Client: My target is the protein component of ribonuclease P from Eggerthellaceae, and my binder is a two-helix minibinder.

Target: MRNTIKSSTEISSIFTHGKRYNTSGMTLIVLDAQHGPSGRVAFIAGKKNGNAVWRNAAKRRMRALCADFGGSISGLDIVFLAKRRILQLPYQKLQNEGMKIMRSLRKEEAQRNEQEA

Starting binder: SQEEEDEQEMRELKQLRASLRIGYEAAMASGALSEEEQAEAKERYEDLMIIIDSRLEQLEARKRRRQ

Structure prediction before any mutation:
Amino acid sequence: MRNTIKSSTEISSIFTHGKRYNTSGMTLIVLDAQHGPSGRVAFIAGKKNGNAVWRNAAKRRMRALCADFGGSISGLDIVFLAKRRILQLPYQKLQNEGMKIMRSLRKEEAQRNEQEA
Amino acid sequence: SQEEEDEQEMRELKQLRASLRIGYEAAMASGALSEEEQAEAKERYEDLMIIIDSRLEQLEARKRRRQ
């Protein structure tokens, strides 16, 4: 399983180094890739926010949104964390909010890679 | 072995959870945080707890499948 956060060290790094981007239906937590240059994505829906049916649907929606954003970003690990409201909000609203964040991240990483070249 | 690595990871995650809770509670009780800082600290803490508990749930499910 290649895109799951797996260790206390990785989770501690999310706490220490992760930059949080809040949207109306989800939070994105972004940090430099921890395991090589390829970026990873993870989708998490907490038990405190809903039952198993809700959690599976929330993750499915975040996967669809992530695909709309163009998938992972090389050099970054990104955690998509569902808020309770994610299934109650219009998909297009979630799409627009998340796309703004992802475009900004891709631009920053492209500039960083140009400076290293 | 995988079982030993999983048990070690579960122990480390539980220790991390306990440590973060203690630090969070101390920060909130300190009187040093503004209302805005308290709300931010709460959001960070809650997000981390969800992430830790999600990983622990995965490890616990794997342990049950071995049984």
């Amino acid at each position: 399983m290649r895109n799951t956060i797996k260790s206390s060290t990785e989770i501690s790094s999310i706490f220490t180094h992760g930059k949080r981007y809040n949207t109306s239906g989800m939070t994105l937590i972004v940090l430099d890739a921890q395991h090589g240059p390829s970026g990873r994505v993870a989708f998490i829906a907490g038990k405190k926010n809903g039952n198993a049916v809700w959690r599976n649907a929330a993750k499915r929606r975040m996967r669809a949104l992530c695909a709309d954003f163009g998938g992972s970003i090389s050099g970054l690990d990104i955690v998509f964390l569902a808020k309770r409201r994610i299934l109650q909000l219009p998909y297009q609203k979630l799409q627009n909010e998340g796309m703004k964040i992802m475009r900004s991240l891709r631009k920053e990483e492209a500039q960083r890679n140009e400076q290293e070249a | 072995s995988q079982e030993e690595e999983d048990e070690q990871e579960m122990r480390e995650l539980k220790q991390l959870r306990a440590s973060l809770r203690i630090g969070y509670e101390a920060a909130m009780a300190s009187g040093a945080l503004s209302e805005e800082e308290q709300a931010e600290a709460k959001e960070r803490y809650e997000d981390l707890m969800i992430i830790i508990d999600s990983r622990l749930e995965q490890l616990e499910a794997r342990k049950r499948r071995r049984q």

What is the site like?

Consultant: The target offers a hydrophobic patch around I11, I14 and F15, with I44 and L81 nearby. Its S7, S8 and basic K6, R20, K47 and R55 add polar surroundings. All structures and binding outcomes here are computed, not measured. Each design is compared with the best so far, the parent.

Client: Is D47K bad news for binding?

Consultant: Yes, predicted binding suffers badly. Binder D47 forms a salt bridge with target R20 and rests against target L81. The lysine design has no reliable pose, but repulsion from that arginine is a plausible cause.

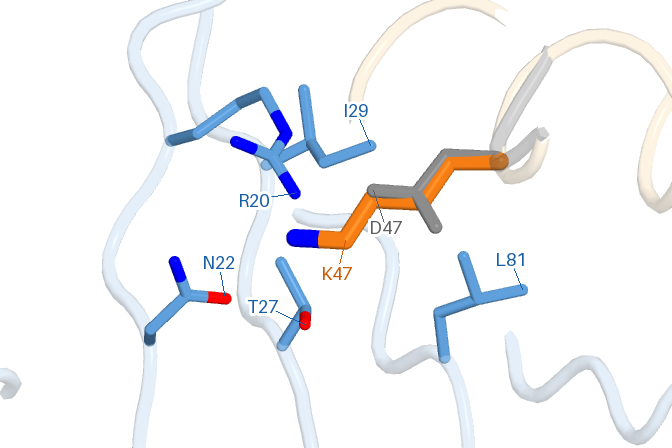
D47K overlaid on the parent's pose near target R20 and L81, with the old side chain gray, the new one orange and target residues blue. These views use one predicted model apiece and draw its polar contacts as dashes; a bond that most other predictions lack is treated as absent in the text.

Client: Does D47F improve, impair or maintain binding?

Consultant: It is predicted to impair it greatly. The binder again cannot be placed with confidence. Phenylalanine is uncharged, so losing the salt bridge to target R20, or adding bulk, may be damaging enough.

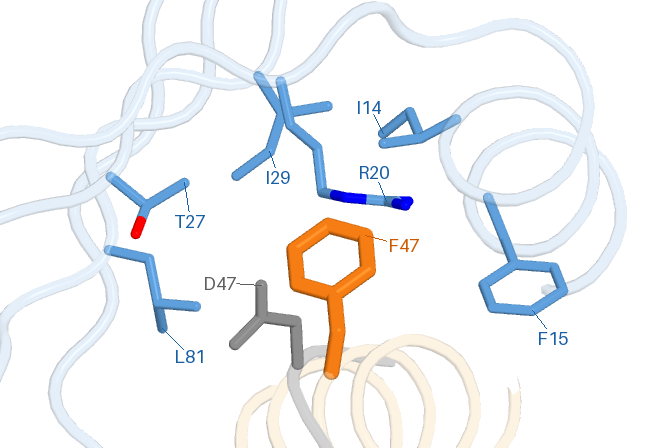
D47F near target F15, R20 and L81.

Client: Is L48S+R55L likely to hurt the interaction?

Consultant: Yes, modelled binding weakens. Binder S48 still meets target F15, but offers less hydrophobic surface than leucine. Binder position 55 trades a hydrogen bond to the target's K6 backbone for contact with its I11, which binder I51 and I52 stop touching. Either replacement could be responsible.

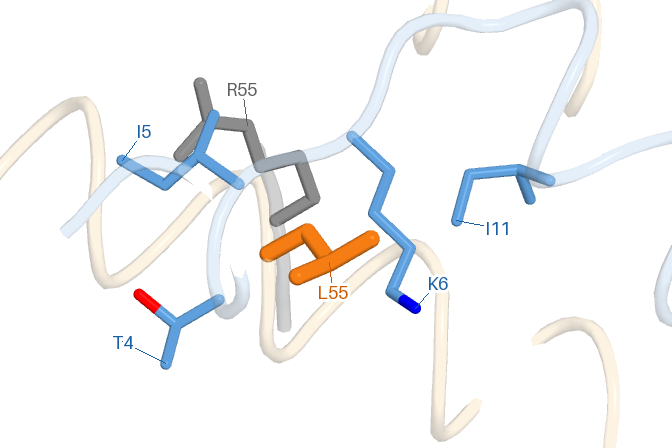
R55L near target K6 and I11.

Client: True or false: R55M+E57M would favor binding.

Consultant: False; it is predicted to disfavor binding. Binder M55 lies against target I5, K6, S7 and I11 but lacks arginine's backbone hydrogen bond, while binder M57 gives up the salt bridge to target K47. The added contacts apparently do not repay the polar losses.

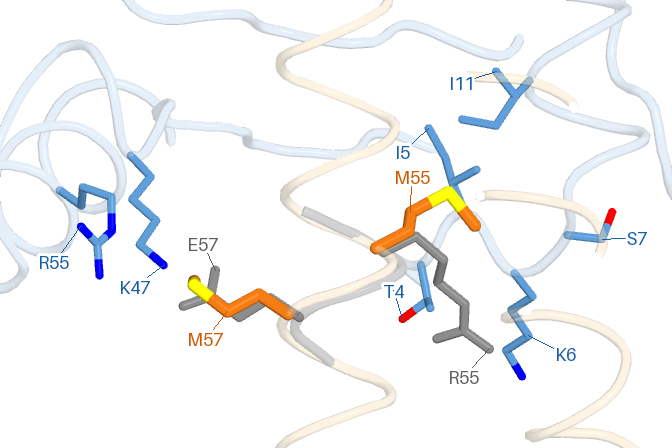
R55M+E57M near target K6, I11, K47 and R55.

Client: After E57R, how well does it bind?

Consultant: Much less well, by prediction. The arginine still touches target K47, but loses the salt bridge and sits near the target's positive R55. Repulsion probably replaces attraction.

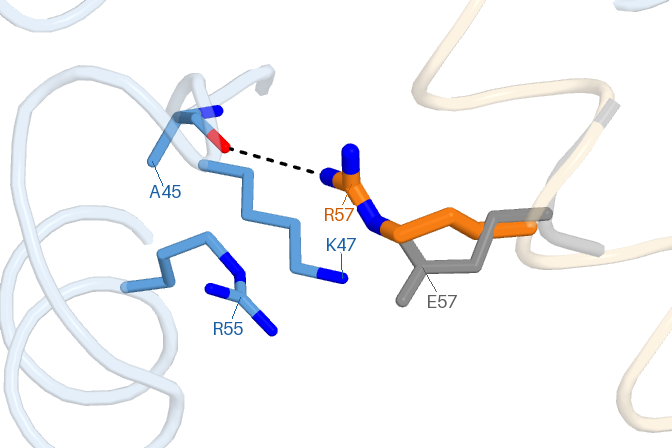
E57R near target K47 and R55.

Client: Is L16Y+E57D bad news?

Consultant: No, the prediction is about neutral. Binder D57 keeps the salt bridge to target K47, suggesting that charge matters more than length. Binder Y16 adds target S8 and S12 to leucine's contact with target I11, while binder E12 and L20 lose contacts. The parent stays.

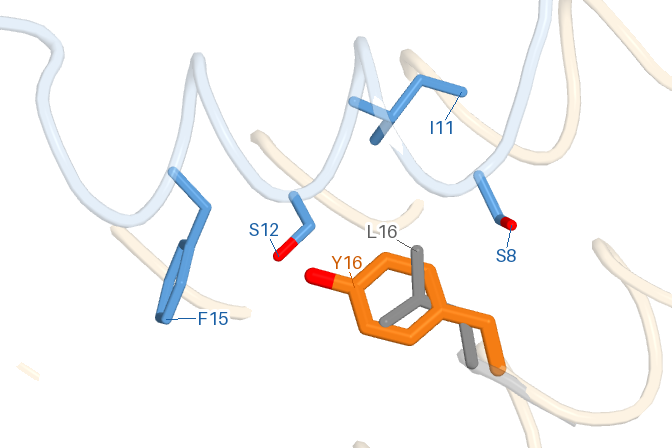
L16Y near target S8, I11 and S12.

Client: Estimate what L20V+R44F does to binding.

Consultant: It sharply impairs predicted binding. The shorter binder V20 only grazes target F15. Binder F44 contacts target F15 and R20, but cannot make arginine's hydrogen bond to the target's F15 backbone. Either loss could matter.

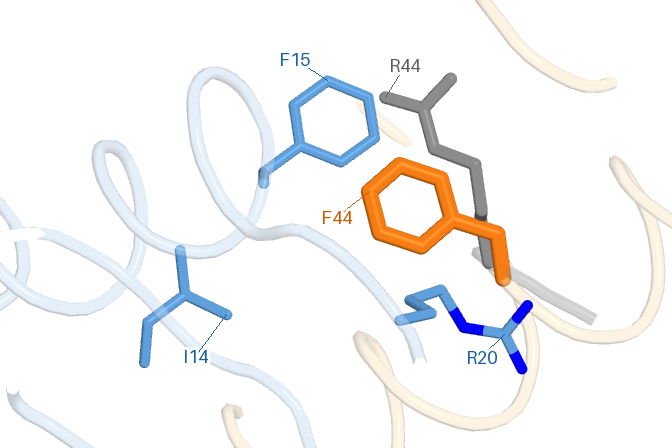
R44F near target F15 and R20.

Client: Would I52Y hurt the interaction?

Consultant: Yes, it is expected to. Both side chains contact target I11, but with tyrosine, binder L16 loses that residue and binder R55 gains it. The larger ring may disturb the neighboring packing.

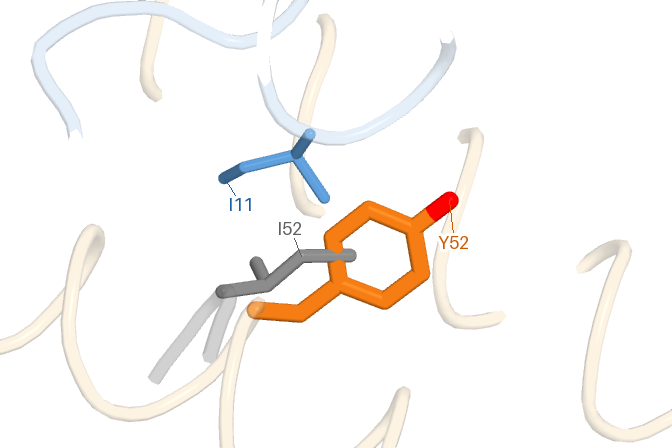
I52Y beside target I11.

Client: True or false: L20I would favor binding.

Consultant: False; computed binding is about unchanged, so the parent stays. Binder I20 lacks leucine's steady contact with target F15, which suggests that contact is dispensable here.

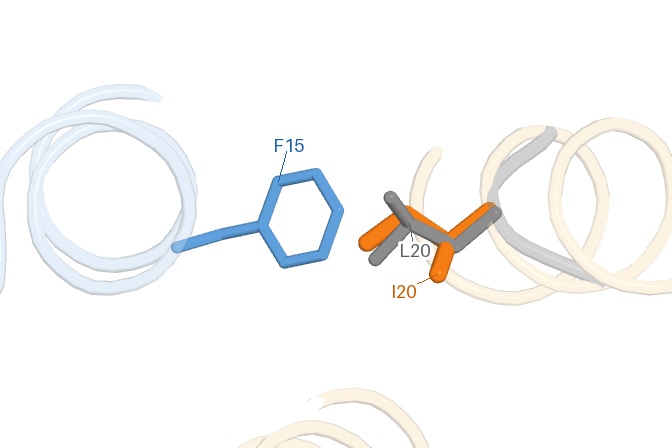
L20I near target F15.

Client: How well does it bind after E9R+E43V?

Consultant: Less well than before, in the prediction. Binder position 9 lets go of target S7, and binder position 43 loses its salt bridge to target R20. Removing acids near a basic site plausibly hurts, though neither replacement is isolated.

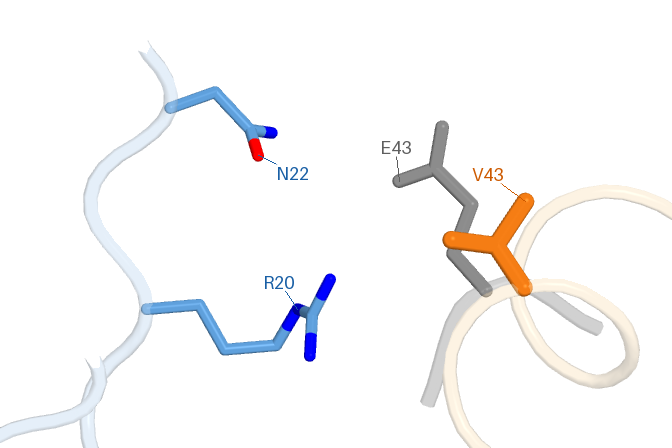
E43V near target R20 and N22.

Client: Is D47Q bad news for binding?

Consultant: Yes, predicted binding suffers. Glutamine still touches target L81 and hydrogen-bonds to target R20 and T27, but the salt bridges from binder positions 43 and 47 both disappear. Neutral hydrogen bonds seem an incomplete substitute for charge.

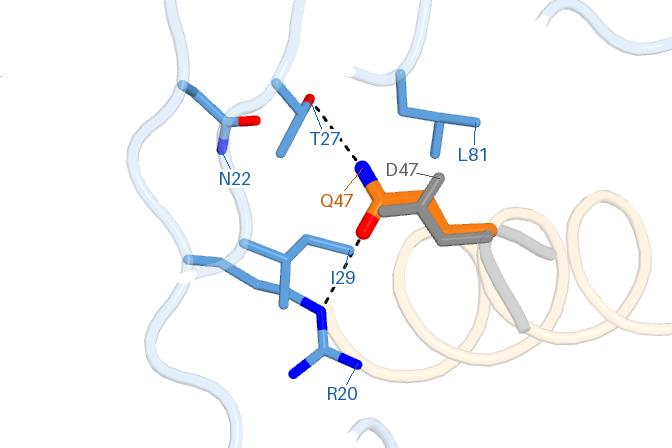
D47Q near target R20, T27 and L81.

Client: Does I50H+R55M improve, impair or maintain binding?

Consultant: It is expected to impair it severely. In the parent, binder I50 sits against target G46 and L81, and binder R55 hydrogen-bonds to the target's K6 backbone. This design yields no trustworthy pose, so contacts cannot explain the drop.

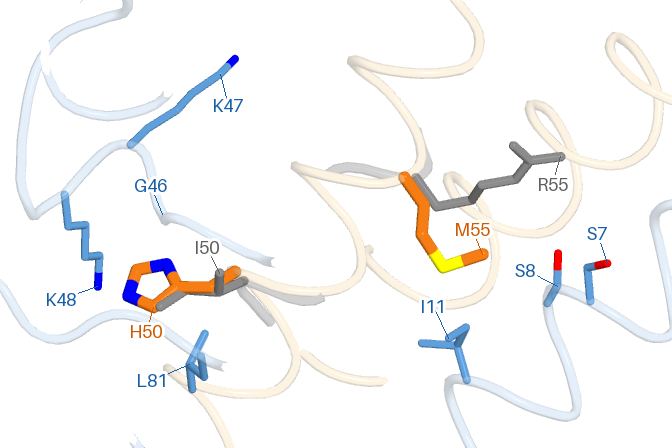
I50H+R55M near target I11, G46 and L81.

Client: Is L48M likely to hurt the interaction?

Consultant: No, it is predicted to help greatly. Leucine contacts only target F15, whereas methionine reaches target I11, I14 and F15. Its longer, flexible side chain probably follows the hydrophobic patch better. Binder L16 also picks up target S12. This design becomes the parent.

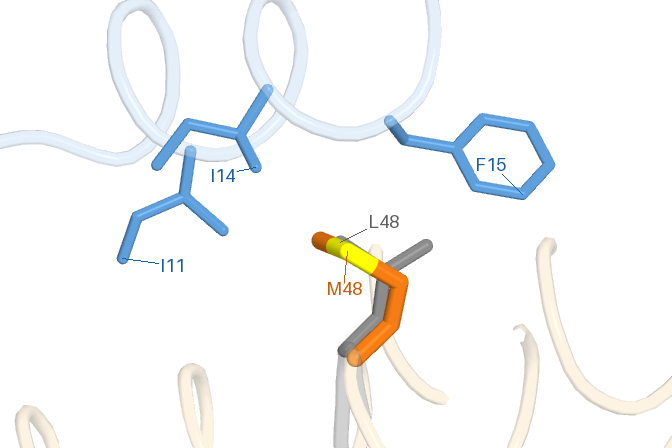
L48M near target I11, I14 and F15.

Client: True or false: relative to this parent, L20I+S54T would favor binding.

Consultant: True, as modelled. Binder S54 hardly reaches target I44, while threonine, with its extra methyl, settles against it. Binder position 20 keeps touching target F15. Since L20I alone is neutral on the earlier parent, S54T is the likelier contributor. Both carry forward alongside L48M.

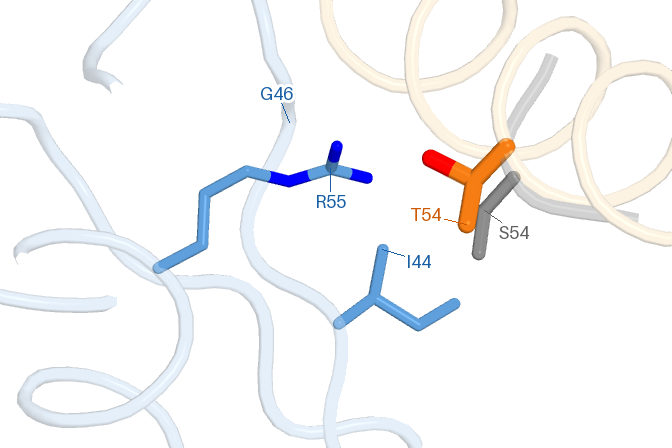
S54T near target I44, G46 and R55.

Client: After L16Y+M48L, how well does it bind?

Consultant: Far less well, by prediction. Binder position 48 retains target F15 but loses target I11 and I14. Binder Y16 also leaves target I11, touching target S8 and S12. Poorer coverage of the hydrophobic patch may outweigh a new salt bridge from binder E43 to target K83.

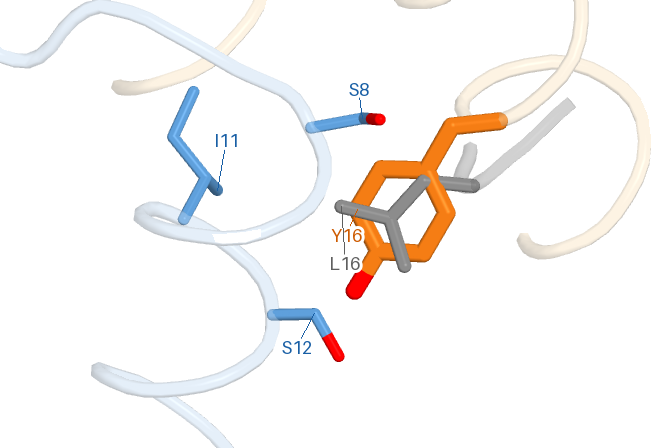
L16Y near target S8, I11 and S12.

Client: Is M48W bad news?

Consultant: Yes, computed binding falls steeply. Tryptophan keeps target I14 and F15 and reaches target I29, but abandons target I11, as does binder I52. Binder R44 also loses its hold on target F15. The rigid ring seems too bulky to preserve the surrounding fit.

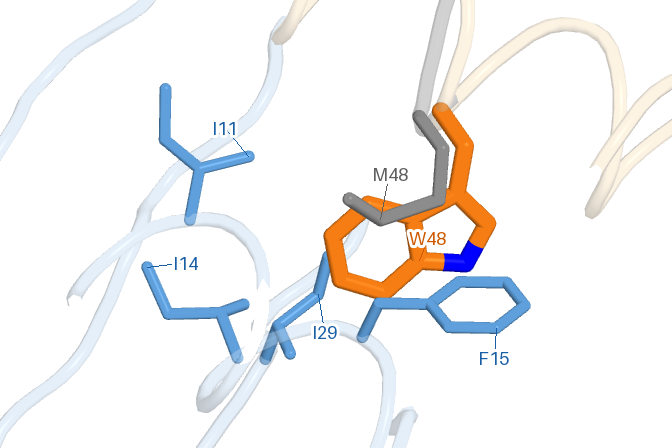
M48W near target I11, I14, F15 and I29.

Client: Estimate the effect of E9S.

Consultant: It roughly maintains predicted binding, and the parent stays. Binder E9 hydrogen-bonds to target S7, while serine makes no lasting contact. Those bonds apparently add little, perhaps because water can replace them.

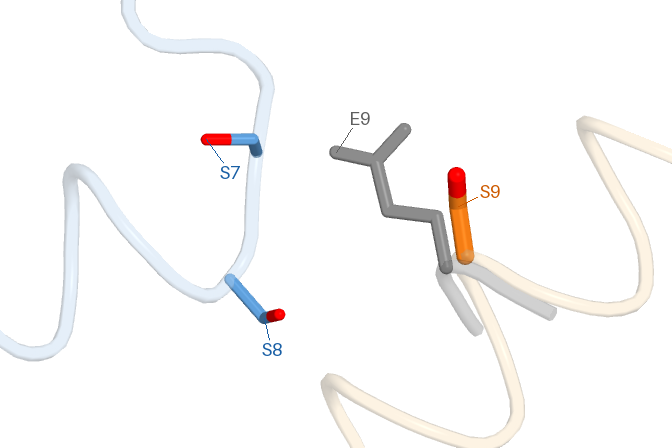
E9S near target S7 and S8.

Client: Would M48L alone hurt the interaction?

Consultant: Yes, the predicted loss is large. Leucine keeps target F15 but gives up target I11 and I14, with no other contact changing. This isolates the value of methionine.

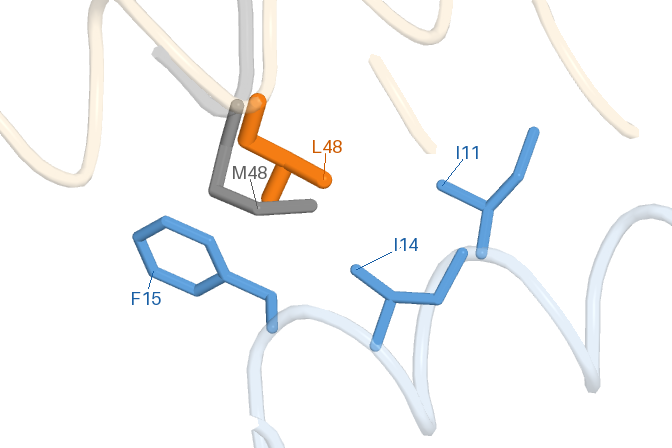
M48L near target I11, I14 and F15.

Client: True or false: D47E+I50Y would favor binding.

Consultant: False; it strongly disfavors modelled binding. In the parent, binder D47 pairs with target R20, and binder I50 touches target K48 and L81. Both replacements are larger and might crowd the interface, but the pose is too uncertain to tell.

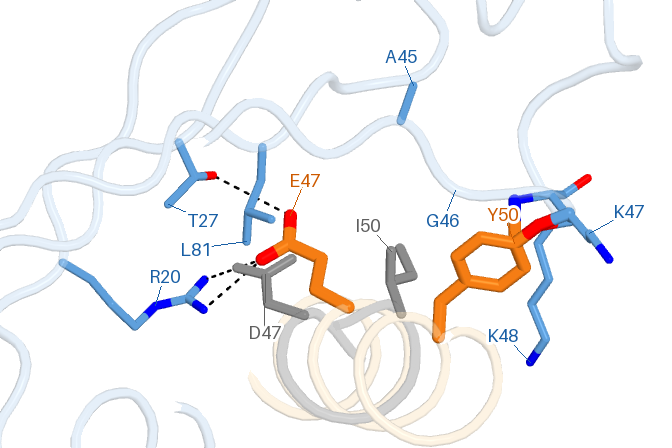
D47E+I50Y near target R20, K48 and L81.

Client: Which design is best overall?

Consultant: L20I+L48M+S54T, which is predicted to bind far better than the start, with a confidently modelled interface.

Final binder: SQEEEDEQEMRELKQLRASIRIGYEAAMASGALSEEEQAEAKERYEDMMIIIDTRLEQLEARKRRRQ

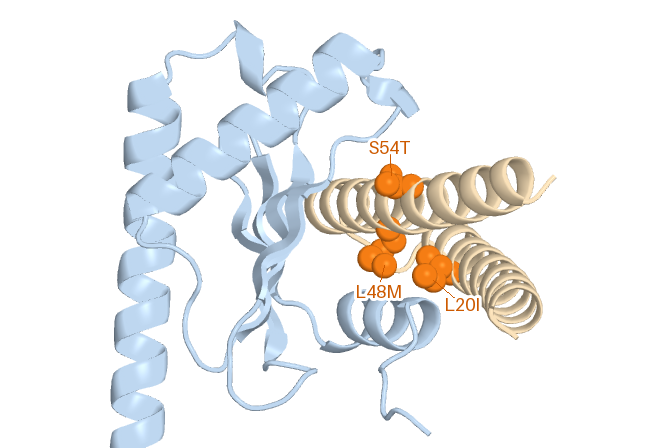
The final complex, with the target pale blue, the binder pale orange and side chains that differ from the start as orange spheres.

Client: What does this target want from a binder?

Consultant: The predictions favor an interface carried mainly by the binder's second helix. They favor flexible methionine at binder position 48, spanning target I11, I14 and F15, over leucine or tryptophan. Binder isoleucines 50, 51 and 52 supply the surrounding packing, and binder T54 probably helps against target I44.

They also favor acids facing the target's basic residues: aspartate at binder position 47 for target R20, probably supported by binder E43, and an acid at binder position 57 near target K47 and R55. Binder R44 and R55 look worth keeping for their hydrogen bonds, though that evidence comes from paired replacements. Binder position 9 tolerates serine, and binder position 20 takes leucine or isoleucine. The predictions argue against neutralizing binder position 47, putting positive charge at binder 47 or 57, and placing bulky rings at binder 48 or 52.